# Tuning a minibinder against an anti-sigma factor antagonist

The target was an anti-sigma factor antagonist, a kind of bacterial protein that helps regulate transcription.

Target sequence: MDIKVNTREIAGNAQAVEVQGEIDVYTSPRVKETINELIEKGHYHLVINLEGVRYIDSTGLGVLIGALKKVREHSGRILLICTNRQIERIFNITGLVKIFEIFKDEEEAVKVLAPAG

Starting minibinder, 75 residues: MEEISEEELEEVIRNLLAFFRAQARQLRRKVRRLRLRGRDREARRVERLYSWFEPYAREIVDLFERLLAERRRSR

The site on the target was mostly helical, with adjoining loops. It included hydrophobic side chains (Val25, Tyr26, Leu61, Ile65, Ile99), small or polar residues (Ser58, Thr59, Gly62, Thr94) and charges (Lys32, Asp57, Lys69, Arg72, Lys98). Every structure and binding change below was computed, and none was measured.

## 1. Trp52Asn

The starting binder could not be placed reliably on the target, so Trp52, in its second helix, had no known partners. The Trp52Asn change was predicted to be roughly neutral for binding. The mutant's placement was equally uncertain, and it was set aside.

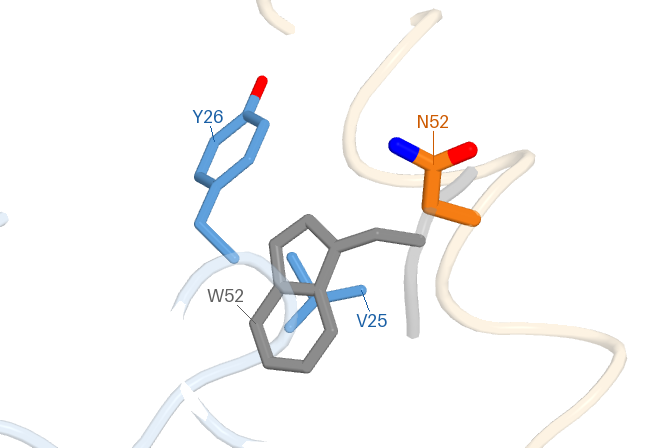
Trp52Asn near target Val25 and Tyr26, with the old binder laid onto the new pose; close-ups show the old side chain gray, the new one orange and target residues blue. In every panel, a dashed line is a polar contact in that particular model; a bond that most other predictions lack is treated as absent in the text.

## 2. Phe53Ala

The binder's neighboring Phe53 also lacked assignable contacts. Under Phe53Ala, predicted affinity hardly moved. With the complex still unresolved, this said little about the ring's value, and the starting design stayed.

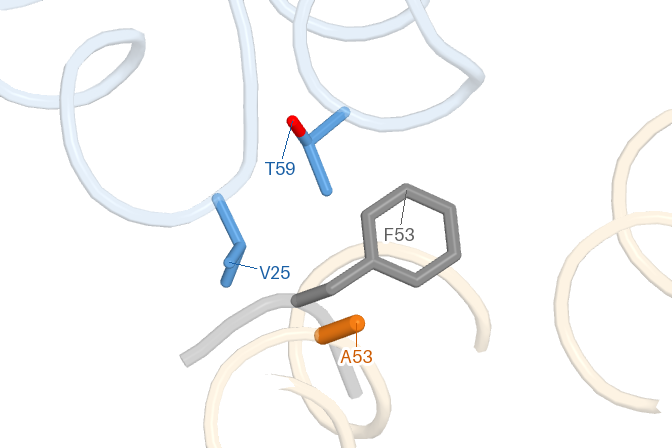
Phe53Ala near target Val25 and Thr59, with the old binder overlaid on the new pose.

## 3. Leu49Ile

Binder Leu49, a turn earlier in that helix, had no established partners either. For the Leu49Ile mutant, computed affinity held about steady. Moving the side chain's branch point produced no dependable complex, and the substitution was dropped.

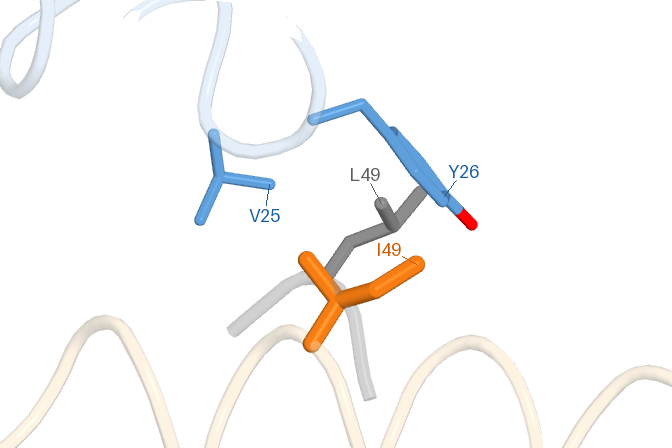
Leu49Ile near target Val25 and Tyr26, with the old binder overlaid on the new pose.

## 4. Leu16Glu + Phe19His

These hydrophobic residues lay in the binder's first helix, their contacts unknown. The modelled interaction between the target and the Leu16Glu + Phe19His mutant suffered, and the pair was rejected. Losing nonpolar surface may have mattered, but there was no trustworthy pose to support that idea.

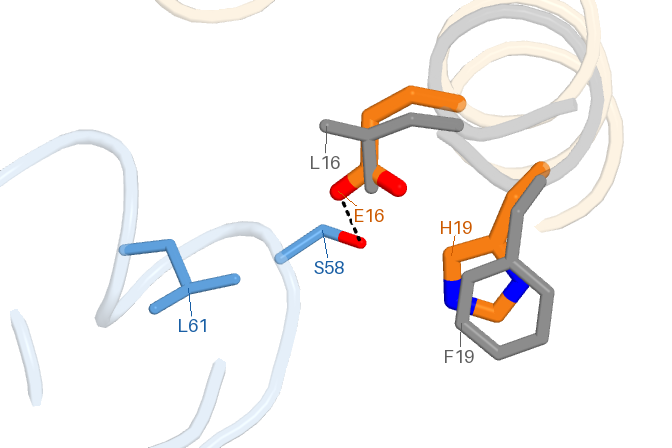
Leu16Glu + Phe19His near target Ser58 and Leu61, with the old binder overlaid on the new pose.

## 5. Asn15Glu

Asn15, also in the binder's first helix and without defined partners, traded its amide for an acid. The mutant was predicted to bind less strongly than the running best and was discarded. Its placement remained uncertain, so contacts could not explain the decline.

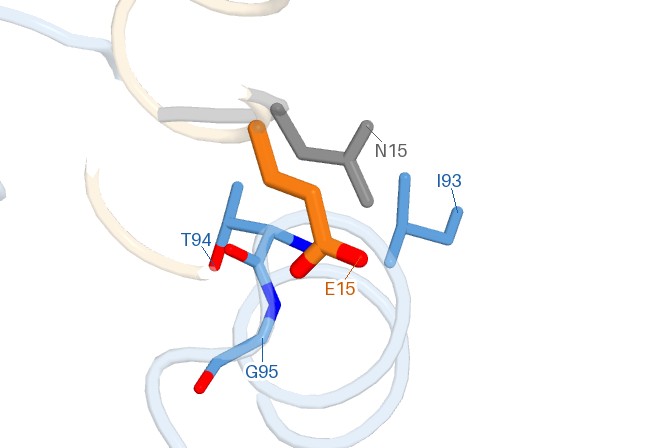
Asn15Glu beside target Ile93, Thr94 and Gly95.

## 6. Tyr56Glu + Leu63Phe

Both positions belonged to the binder's second helix, and neither had reliable contacts. With Tyr56Glu + Leu63Phe, predicted binding went up sharply, making this the running best.

A well-defined complex emerged. Binder Glu56 formed a salt bridge with target Lys32, while binder Phe63 lay against target Lys69 and Arg72. An acid complements lysine's charge, and an aromatic ring can rest along the long stems of basic side chains. Either or both could have settled the pose.

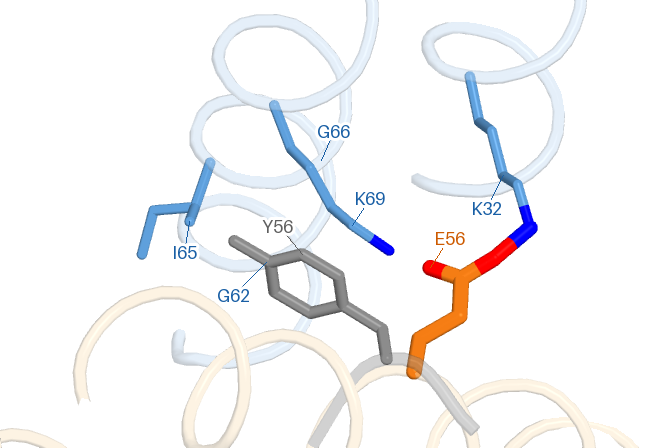
Tyr56Glu with target Lys32, Gly62, Ile65, Gly66 and Lys69.

## 7. Arg41Ala

Arg41, in the binder's second helix, made no lasting contact with the target. The Arg41Ala change was essentially neutral for computed binding and was not kept. Alanine also stayed clear, suggesting that this position contributed little to recognition.

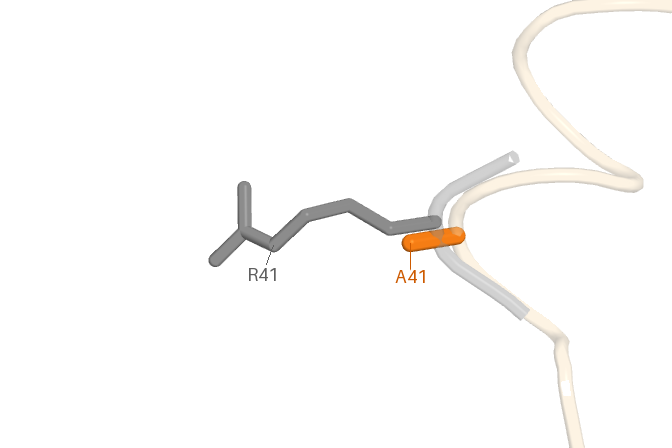
Arg41Ala, with no target residue close enough to draw.

## 8. Phe19Met

Phe19, in the binder's first helix, rested against target Ser58, Leu61 and Thr94. Under Phe19Met, predicted affinity moved upward, and the mutant became the running best.

Methionine kept the same partners, and its flexible, nonpolar chain may have fitted them more comfortably than a rigid ring. Elsewhere, binder Ile4 reached target Ile99 and binder Leu27 reached target Val25. Binder Leu16 left target Thr94 and Leu96, and binder Gln23 stopped pressing against target Asp57. The gain may therefore have reflected a wider reseating.

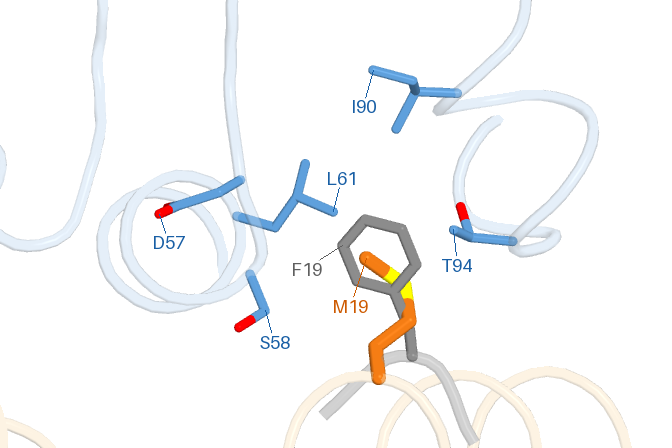
Phe19Met among target Asp57, Ser58, Leu61, Ile90 and Thr94.

## 9. Glu2Asp

Glu2, in the binder's N-terminal loop, had no persistent target partner. For the Glu2Asp mutant, modelled affinity stayed about level. The shorter acid found no partner either, consistent with a position outside the interface, and Glu2 was retained.

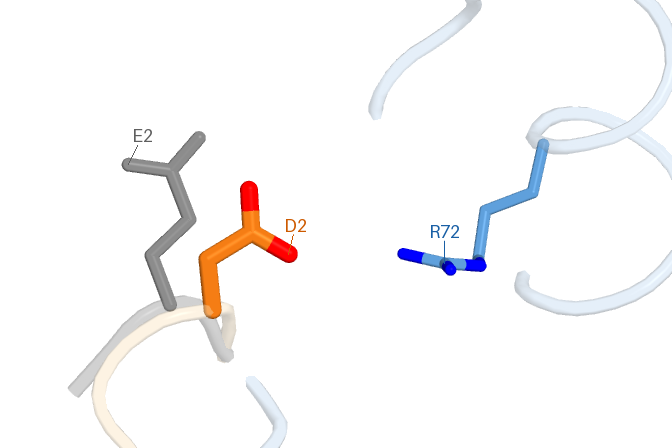
Glu2Asp near target Arg72.

## 10. Trp52Asn

This substitution returned in a binder whose Trp52 now leaned on target Ser28, Pro29 and Lys32. The predicted interaction with the target benefited, and Trp52Asn joined the running best.

Asn52 made no regular target contact, but binder Gln23 regained its packing against target Asp57. Removing the bulky indole may have let the helices seat better. The same substitution had made no clear difference in the first mutant, so its value apparently depended on the rest of the binder.

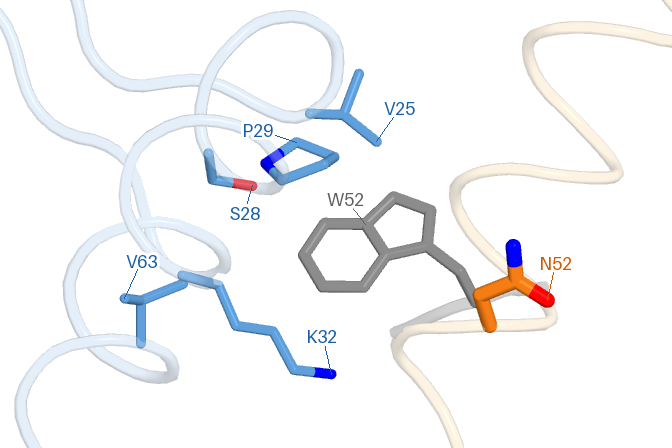
Trp52Asn with target Val25, Ser28, Pro29, Lys32 and Val63.

## 11. Ile4Leu + Phe53Ala

Binder Ile4, in the N-terminal loop, touched target Lys98 and Ile99, while binder Phe53 covered target Thr59 and Gly62. The double mutant was predicted to bind far less strongly than the running best and was rejected.

Leu4 kept only target Lys98, and Ala53 lost its hold on the target. A new salt bridge from binder Glu59 to target Lys69 did not compensate. Glycine leaves room for a ring to approach a helix closely, room that alanine cannot fill. Phe53Ala had been neutral before a defined pose existed, and here its effect could not be separated from that of Ile4Leu.

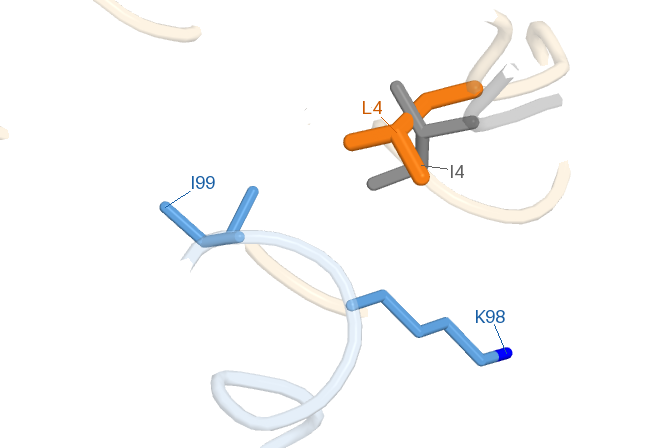
Ile4Leu beside target Lys98 and Ile99.

## 12. Leu16Arg + Leu49Lys

Binder Leu16 now touched target Ile65, and binder Leu49, on the other helix, met target Val25 and Tyr26. With Leu16Arg + Leu49Lys, computed binding fell steeply, and the pair was discarded.

The complex could no longer be modelled with confidence. Placing charges against nonpolar surfaces was a likely cause, since burying a charge means stripping away its water, though neither substitution was tested alone.

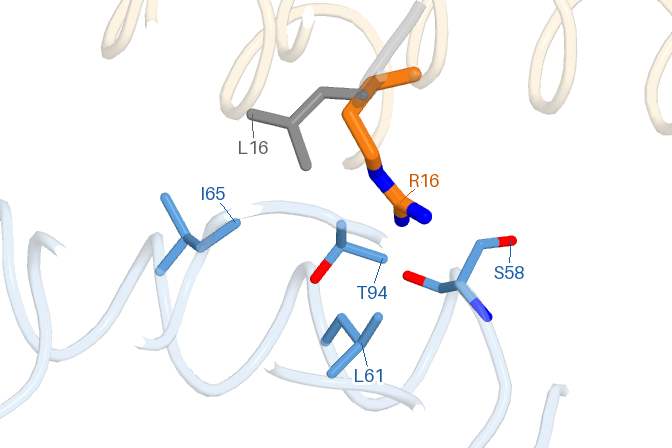
Leu16Arg with target Ser58, Leu61, Ile65 and Thr94.

## 13. Ile4Leu + Gln23Leu

Binder Ile4 contacted target Lys98 and Ile99. Gln23, in the binder's first helix, hydrogen-bonded to target Asp57 and Ser58 and nestled against Asp57 and Thr59. The Ile4Leu + Gln23Leu change hurt predicted binding and was not carried forward.

Leu23, whose side chain cannot hydrogen-bond, only grazed that polar patch. Leu4 again lost target Ile99, and binder Leu16 slipped off target Ile65. Any of these losses could have contributed.

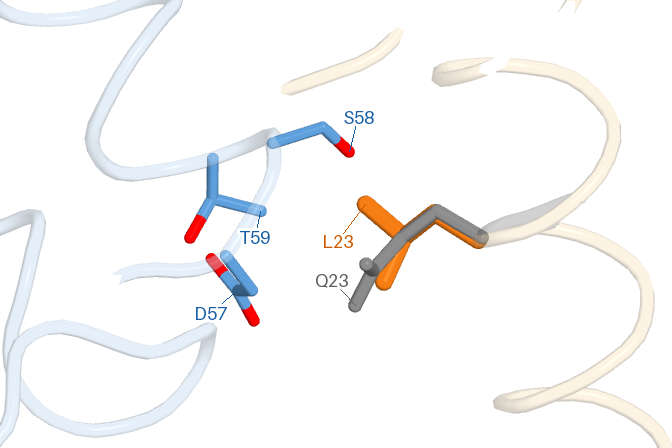
Gln23Leu beside target Asp57, Ser58 and Thr59.

## 14. Val12Ile + Lys30Arg

In the binder's first helix, Val12 sat against target Gly95, while Lys30 lay along target Tyr26 and hydrogen-bonded to it. Under Val12Ile + Lys30Arg, modelled affinity scarcely moved, and the running best stood.

The larger Ile12 additionally reached target Ile99, whereas Arg30 lost the hydrogen bond and merely brushed target Tyr26. A gain and a loss may have cancelled, or both may have been minor.

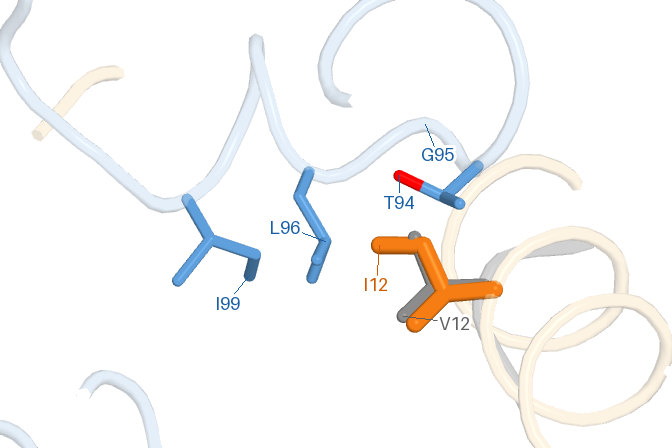
Val12Ile with target Thr94, Gly95, Leu96 and Ile99.

## 15. Leu9Phe + Val12Ile

Leu9, early in the binder's first helix, skimmed target Ile99, and binder Val12 met target Gly95. For the Leu9Phe + Val12Ile mutant, predicted affinity declined, so it was dropped.

Phe9 remained peripheral, and Ile12 again added target Ile99. These contacts did not explain the decline. Comparison with the previous mutant cast suspicion on Leu9Phe, but Val12Ile was never tested alone.

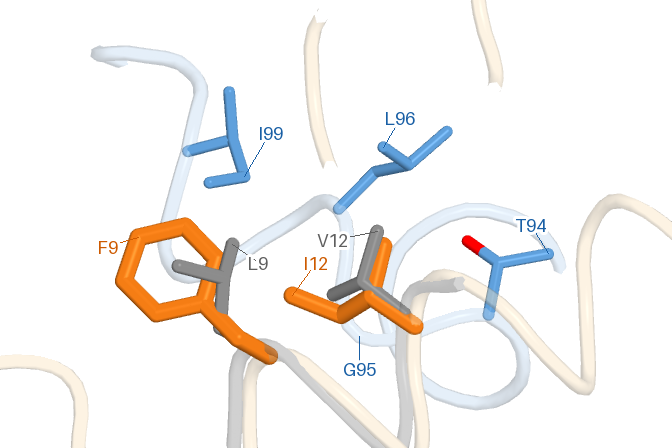
Leu9Phe + Val12Ile near target Thr94, Gly95, Leu96 and Ile99.

## 16. Phe20Ala

Phe20, in the binder's first helix, rested on target Ser58. The computed interaction between the target and the Phe20Ala mutant suffered greatly, and the substitution was rejected.

Ala20 hardly reached the serine, and the effects spread. Binder Met19 lost target Thr94, and binder Glu56 lost its salt bridge to target Lys32. New contacts from binder Leu16, Met19 and Phe63 to target Leu96, Asp57 and Ile65, respectively, did not make up for this. The ring probably braced the arrangement of the whole interface.

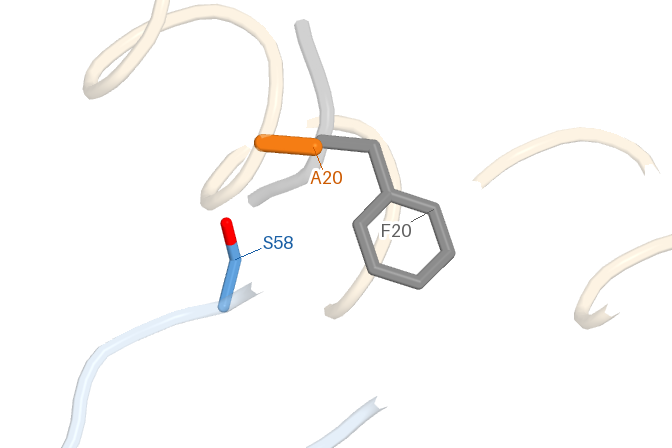
Phe20Ala beside target Ser58.

## The resulting design

The best design carried Phe19Met + Trp52Asn + Tyr56Glu + Leu63Phe. It had a confidently modelled interface and was predicted to bind far better than the start.

Final sequence: MEEISEEELEEVIRNLLAMFRAQARQLRRKVRRLRLRGRDREARRVERLYSNFEPEAREIVDFFERLLAERRRSR

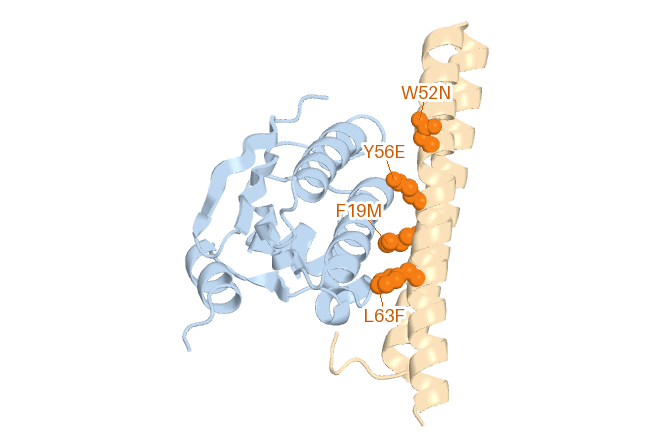
The final complex, with the target pale blue, the binder pale orange and side chains that differ from the start as orange spheres.

## What this target wants

The predictions favored a nonpolar center on the binder: flexible Met19 against target Leu61, bulky Phe20 over target Ser58, Phe53 over target Gly62, and leucines 16 and 49 facing target Ile65 and Val25. Binder Ile60 and Phe64 also covered target Ile65, although neither was varied.

Around that center, they favored matched partners: binder Glu56 for target Lys32, an aromatic ring at binder position 63 for target Lys69, and the amide of binder Gln23 for target Asp57 and Ser58. In the final model, binder Asn15 also hydrogen-bonded to the target backbone at Ile93 and Thr94, and binder Glu8 paired with target Lys98.

The clearest things to avoid were shrinking binder Phe20 to alanine and keeping tryptophan at position 52. On evidence from paired substitutions, the predictions also disfavored charges at binder positions 16 and 49, and favored leaving Ile4, Gln23 and Phe53 in place.